The starting design is a helical minibinder of 74 residues, set against a GNAT family acetyltransferase from Paenibacillus. Every structure and outcome here is a computer prediction, not a measurement.

Target sequence: MELSFRRASRELIAAELAILNANPYFNRLSKDKERLTAADVEAEHRDAEAAGAERYVLFADGEPVGILEFLMINPNDACAWIGLLVIRSQSHGRGYGKRALAWFDALMRDRGVTVHRLGVLAGNAPAHAFWRSQGAAEVKPAVLPDGKPIVIYERFVRGEDGCIS

Starting design: DRERIRRLMRQLVREYVAVNRSDLSPEEKRRRRFEIARAYLERFLEGGVKPEEAFPLLGLTPEERRRLQQQQQQ

Here is the predicted structure of the unmutated complex.
Amino acid sequence: MELSFRRASRELIAAELAILNANPYFNRLSKDKERLTAADVEAEHRDAEAAGAERYVLFADGEPVGILEFLMINPNDACAWIGLLVIRSQSHGRGYGKRALAWFDALMRDRGVTVHRLGVLAGNAPAHAFWRSQGAAEVKPAVLPDGKPIVIYERFVRGEDGCIS
Amino acid sequence: DRERIRRLMRQLVREYVAVNRSDLSPEEKRRRRFEIARAYLERFLEGGVKPEEAFPLLGLTPEERRRLQQQQQQ
Repeated sequence: MELSFRRASRELIAAELAILNANPYFNRLSKDKERLTAADVEAEHRDAEAAGAERYVLFADGEPVGILEFLMINPNDACAWIGLLVIRSQSHGRGYGKRALAWFDALMRDRGVTVHRLGVLAGNAPAHAFWRSQGAAEVKPAVLPDGKPIVIYERFVRGEDGCIS
Repeated sequence: DRERIRRLMRQLVREYVAVNRSDLSPEEKRRRRFEIARAYLERFLEGGVKPEEAFPLLGLTPEERRRLQQQQQQ
């Protein structure tokens, strides 16, 4: 079983839509509707570009299984942030979230990043459990601009033994 | 060179944190961060990092990125 990470583009909007619409609970909680359209994904692409975020679509054996979006430097705290990690619901239980983080951690090591943050919607119990299982520690509560409560986590970049030059 | 990129990223972040913690106005903080970004873009490019790979590392908004790209074309 092989994972590949492809940079988001207009050609991948259908794959992203399939991933997101496989997760209607997440969509309702985070986006206030269960079913998204191509226009919604296009808006997410514009928002990521506006923030300077990088967005990747994850494929397992050619099948779209997830989306990872992250920002190298959040201007508010100068930290790296994961803005989105979603795994298609029928692909849950196969370790794709953990493997996506392993890929992310390798990239962060190559870029000199040792710690990053993320926010979890207060009502998203599965996400809290996942991030805690991956070593994230709660920092503080916060509120998104749209009023939704979140918990901010901080997580150390995991990796193999460092390459000492 | 990965180690050079790691060192530059750590330095960039330290400089941004210093600006963020300063007593400068919000507008002056934005200007200082932009000048820092410009200096580090040059350092990344001198180290052989391609422009399309360097720009995402700088933490710039799209407007700031467009501004910086225009300056690099002079």

Along the binder's helix 1, R2 and R6 form salt bridges with target D110. R6 also hydrogen bonds to the backbone of target R109 and lies against R111 and G112. Binder M9, L12 and Y16 gather around target I73, with M9 also reaching R111, and binder N20 hydrogen bonds to the backbone of target P75. From helix 3, P56 rests on target E54, and L57 on target M72 and R111. From helix 4, P62 meets target A50.

Is it true that Y16E leaves binding unaffected? No, predicted binding drops. The tyrosine in helix 1 lays its ring against target I73, and with glutamate there the binder cannot be placed reliably. A short, charged side chain is probably a poor cover for isoleucine, which offers nothing to replace the water a carboxylate must shed.

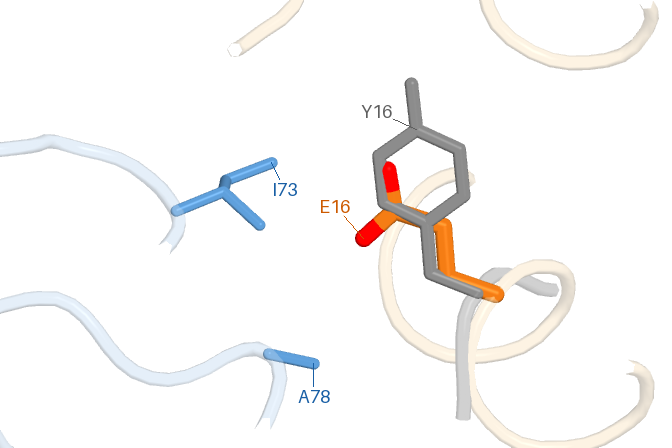
Y16E overlaid on the earlier pose near target I73 and A78, with the old side chain gray, the new one orange and target residues blue. Only one of the repeated predictions is pictured each time, with dashes for its possible hydrogen bonds; some don't hold up in repeat predictions, and the text doesn't count them.

How, does L57I change binding? It erodes predicted binding. Leucine in helix 3 fits against target M72 and R111, whereas the isoleucine variant has no dependable position on the target. The two residues are equally large and both hydrophobic, so shape is the likely issue: isoleucine branches closer to the backbone.

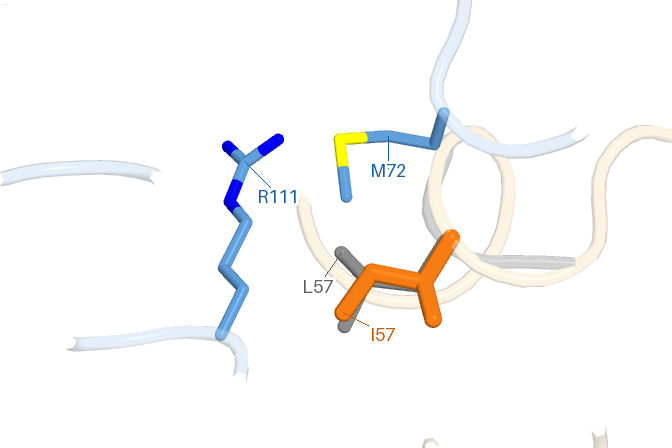
L57I overlaid on the earlier pose, beside target M72 and R111.

Up, down or flat: where does P56R send binding? Up, in the prediction, and this variant becomes the best design so far. Arginine in helix 3 keeps proline's contact with target E54, although it comes close to the positive charges of target R7 and R111. Elsewhere, binder T61 settles against target A51, and binder R2 loses its salt bridge to D110. A long, positive side chain may suit the acidic E54, but these mixed changes do not fully explain the gain.

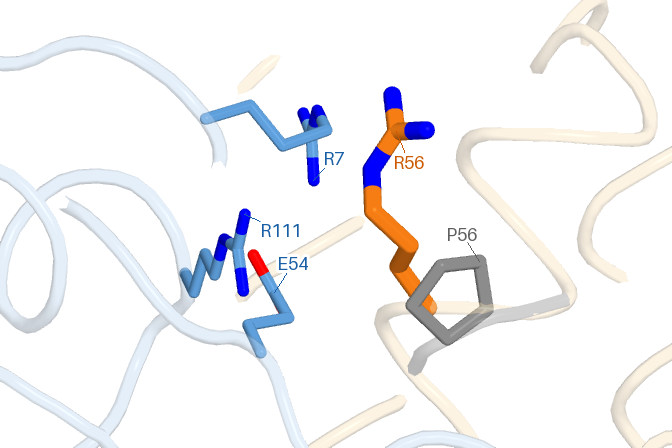
P56R among target R7, E54 and R111.

What is the net effect of adding Y16K to the best design so far? A large loss in predicted binding. Tyrosine's contact with target I73 gives way to an uncertain pose. Since a positive charge now fails where a negative one also does, the likely cause is the loss of the ring's broad nonpolar face.

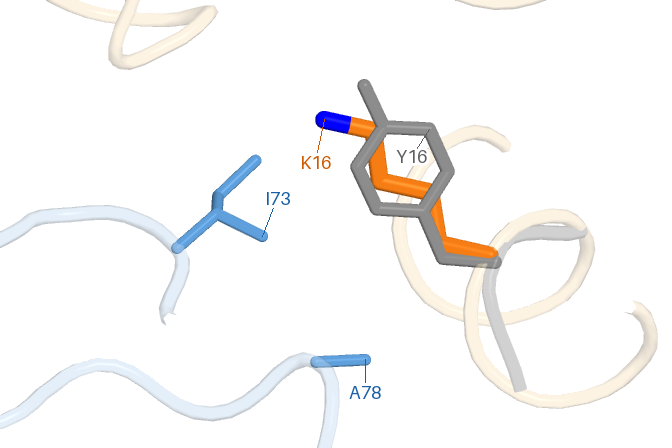
Y16K superimposed on the earlier pose, near target I73 and A78.

Would you say L12Y makes a better binder or a worse one? A far worse one, by prediction. Leucine in helix 1 also sits against target I73, and the tyrosine variant finds no convincing fit. A ring serves one helical turn away, at position 16, but here it may be too bulky for the available space.

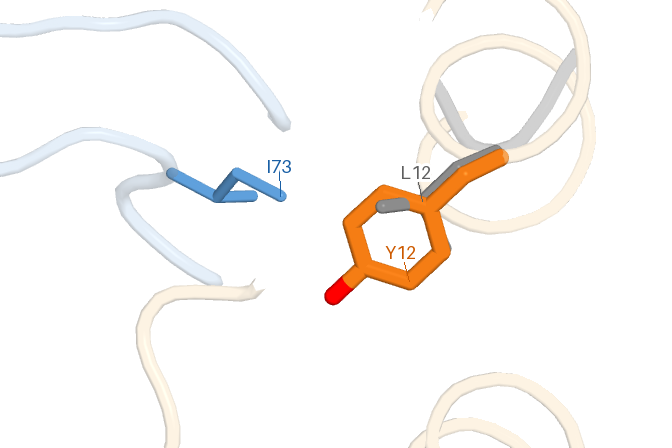
L12Y overlaid on the earlier pose, next to target I73.

Will R6T let the binder engage the target more strongly? No, it is expected to bind much less strongly. In the best design so far, this helix 1 arginine hydrogen bonds to the backbone of target R109 and leans on G112. With threonine, the binder's placement is in doubt. Threonine can make hydrogen bonds, but it is probably too short to make this one, and it is less comfortable in a helix.

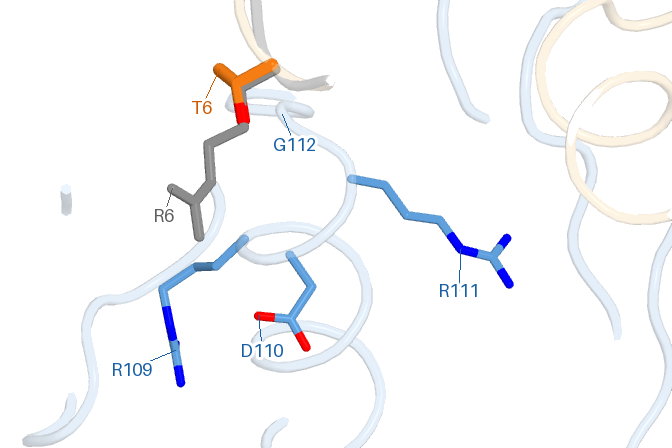
R6T set on the earlier pose, with target R109, D110, R111 and G112.

Is it true that R10H makes no difference to binding? No, computed binding falls sharply. This helix 1 arginine only grazes target G112, yet the histidine variant has no trustworthy pose. So light a contact does not explain the loss, though arginine's charge or its preference for helices might matter.

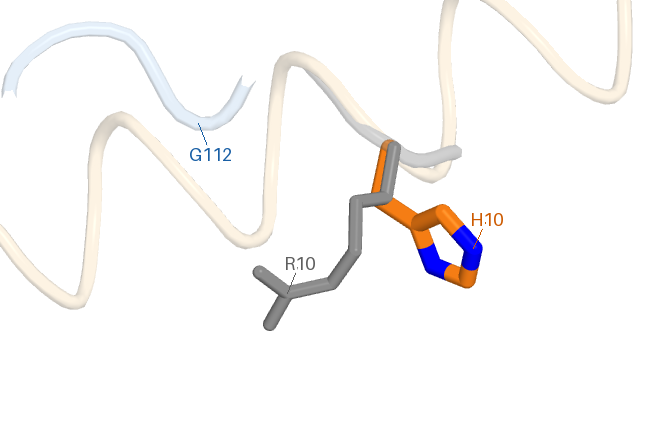
R10H overlaid on the earlier pose, near target G112.

Briefly, what does L57K do to binding? It severely weakens predicted binding. Leucine at this stage lies against target R111, and lysine leaves the complex poorly defined. An arginine has a hydrocarbon stem that leucine can rest on, whereas lysine brings a like charge. Together with L57I, this suggests that the site needs both nonpolar character and a particular shape.

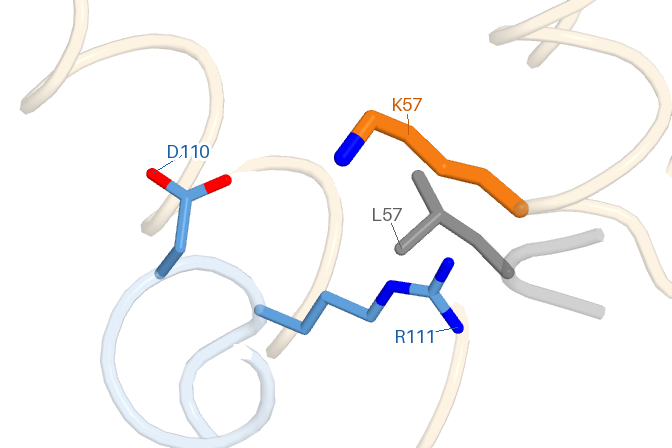
L57K beside target D110 and R111.

Does binding go up, go down or stay flat when M9Q, V17I and P62H come together? Down, and steeply, in the model. Beforehand, M9 in helix 1 contacts target R111, V17 farther along that helix brushes target A78, and P62 in helix 4 rests on target E49 and A50. Afterward, no reliable arrangement emerges. Polar glutamine may pack less well than methionine, but the loss cannot be assigned to any one of the three edits.

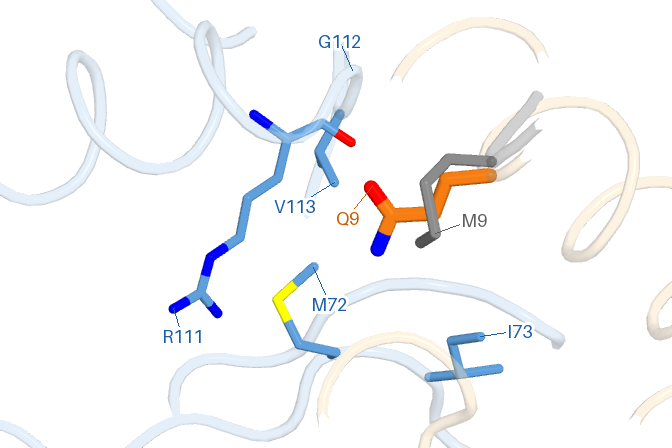
M9Q overlaid on the earlier pose, among target M72, I73, R111 and G112.

What is the net effect on binding of Y16D? A large predicted loss. Again the ring that covers target I73 is removed, and again the binder's position becomes uncertain. Aspartate has little reach and holds its charge near the backbone. All three charged replacements point toward a need for nonpolar surface here, although they do not show that only tyrosine can supply it.

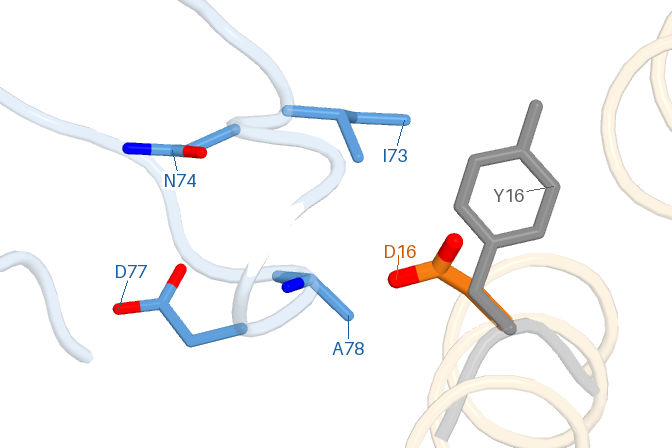
Y16D set on the earlier pose, with target I73, N74, D77 and A78.

Does V17R turn this into a better binder or a worse one? Neither; predicted binding stays comparable, and the edit is not kept. Valine only skims target A78, while the longer arginine lies more fully against it. Closer contact need not bring a gain, perhaps because holding a flexible side chain still has its own cost.

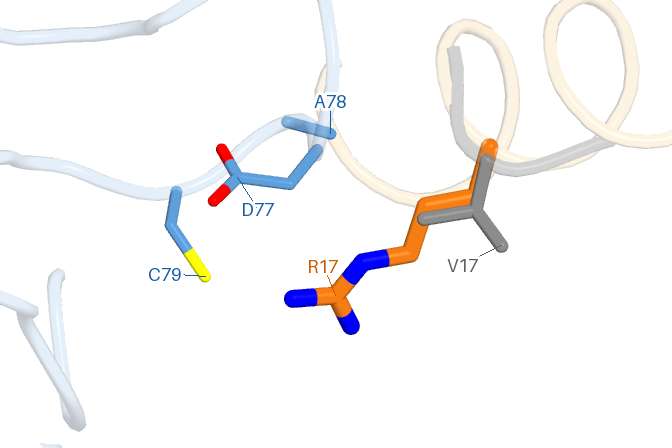
V17R beside target D77, A78 and C79.

Will R56E give the binder a stronger hold on the target? No, the modelled hold is far weaker. Arginine contacts target E54 while sitting near target R7 and R111, so reversing its charge could in principle relieve repulsion. Yet the glutamate variant cannot be placed with confidence. It may be repelled by E54, or simply lack arginine's reach.

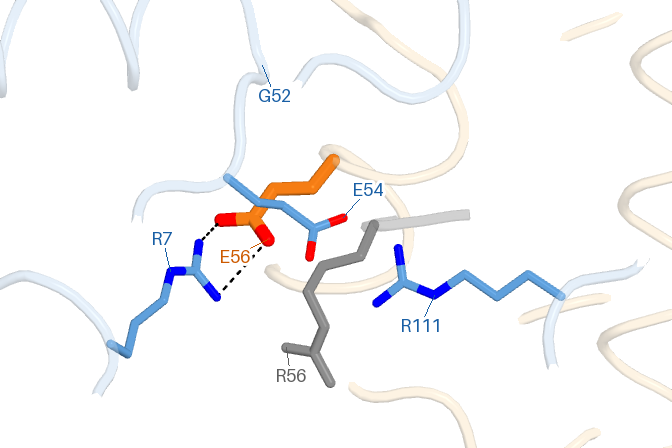
R56E among target R7, G52, E54 and R111.

In short, how does R56Y change binding? It greatly erodes predicted binding. Arginine's contact with target E54 is replaced by an unsettled pose. Tyrosine is large and uncharged, so neither bulk nor relief from the nearby positive charges seems sufficient. Arginine's advantage over proline, glutamate and tyrosine plausibly comes from combining length, flexibility and positive charge.

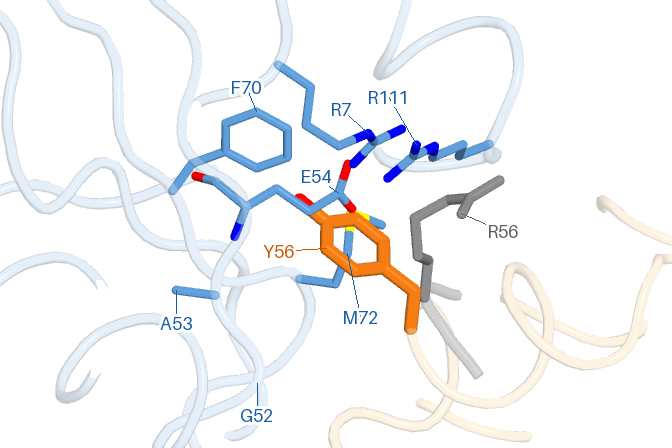
R56Y overlaid on the earlier pose, with target residues including R7, E54, F70, M72 and R111.

Up, down or flat for P62A? Up, by a large predicted margin, and the edit joins P56R in the best design so far. Proline in helix 4 rests against target E49 and A50, whereas alanine makes a hydrogen bond from its backbone to that of A50. Proline has no amide hydrogen to donate, so restoring one probably permits this bond. Binder R65 also gains a salt bridge to target E49, and M9 regains contact with target I73, while T61 leaves target A51.

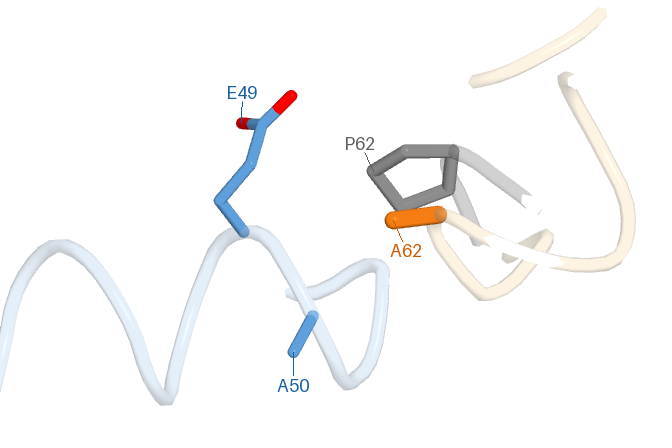
P62A beside target E49 and A50.

What is the net effect when the best design so far takes on R65L? A loss in predicted binding. Arginine in helix 4 pairs with target E49, but leucine makes no lasting contact. Binder M9 and R33 also lose touch with target I73 and P75, respectively, although T61 returns to target A51. The salt bridge, which leucine cannot form, may therefore help seat the wider interface.

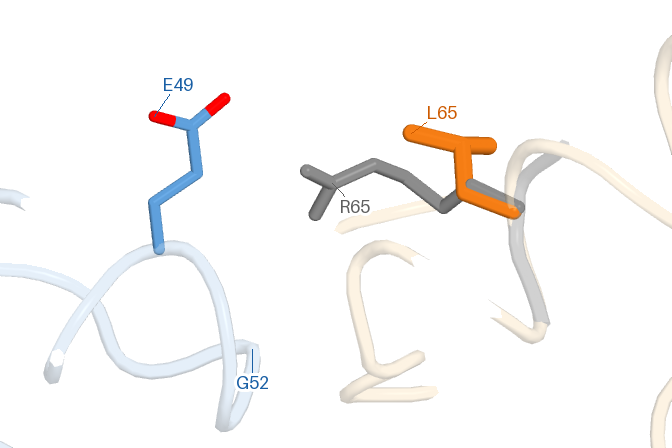
R65L near target E49 and G52.

Would you judge that R6K, V17I and R56Q together make a better binder or a worse one? A much worse one, as computed. Before the edits, binder R6 bonds to the backbone of target R109, pairs with D110 and touches G112. Binder V17 grazes target A78, and R56 lies against target E54. The variant has no credible pose. Lysine keeps the charge but lacks arginine's broad hydrogen bonding group, and glutamine loses the charge altogether. Either could matter, but the three edits cannot be separated.

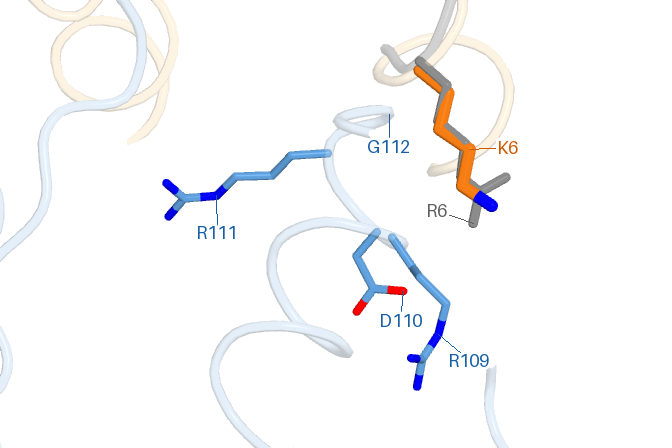
R6K with target R109, D110, R111 and G112.

Will V17R, L41Y and R67Q together let the binder engage more strongly? Yes, more strongly in the prediction, and all three are carried forward. Arginine at 17 turns a glancing touch on target A78 into fuller contact. Position 41 in helix 2 and position 67 in helix 4 have no consistent contact with the target before or after. Elsewhere, binder R56 now lies against target R7, and T61 against target A51. V17R alone makes little difference in an earlier design, so the gain may be indirect or depend on the combination, and no single edit earns the credit.

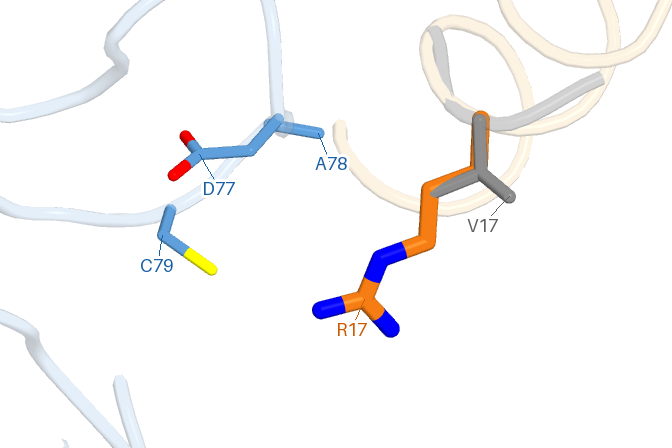
V17R near target D77, A78 and C79.

Is it true that P26A leaves binding unaffected? Yes, predicted binding is essentially unchanged, and the edit is not kept. Neither proline nor alanine at this helix 2 position stays in contact with the target. The same exchange probably matters at position 62 because a backbone partner on the target lies within reach there.

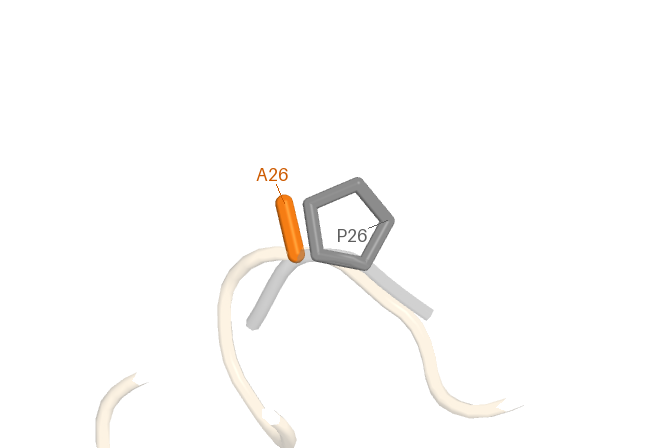
P26A, with no target residue close enough to be drawn.

The best design overall carries V17R, L41Y, P56R, P62A and R67Q. It is predicted to bind far better than the starting design, and its interface is modelled with confidence.

Final design: DRERIRRLMRQLVREYRAVNRSDLSPEEKRRRRFEIARAYYERFLEGGVKPEEAFRLLGLTAEERRQLQQQQQQ

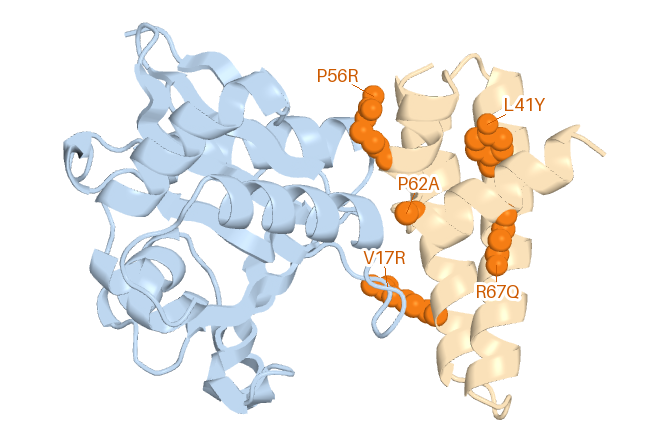
The whole final complex, with the target pale blue, the binder pale orange and side chains that differ from the start as orange spheres.

What, then, does this target want from a binder? The predictions favor a fitted nonpolar surface around target I73, supplied by binder M9, L12 and Y16, with M9 and L57 lying against target R111. They also favor arginines facing the target's acidic residues: binder R6 at D110, where it also reaches the R109 backbone, R56 at E54, and R65 at E49. At binder position 62 they prefer alanine to proline, apparently because its backbone can bond to target A50. Binder R2, R17, N20, R33 and T61 add further contacts whose individual worth is less clear.

The predictions argue against charged residues at binder positions 16 and 57, a bulky ring at 12, and even the change from leucine to isoleucine at 57. They also discourage giving up arginine at 6, 56 or 65, or at 10, where the visible contact gives little warning of the cost.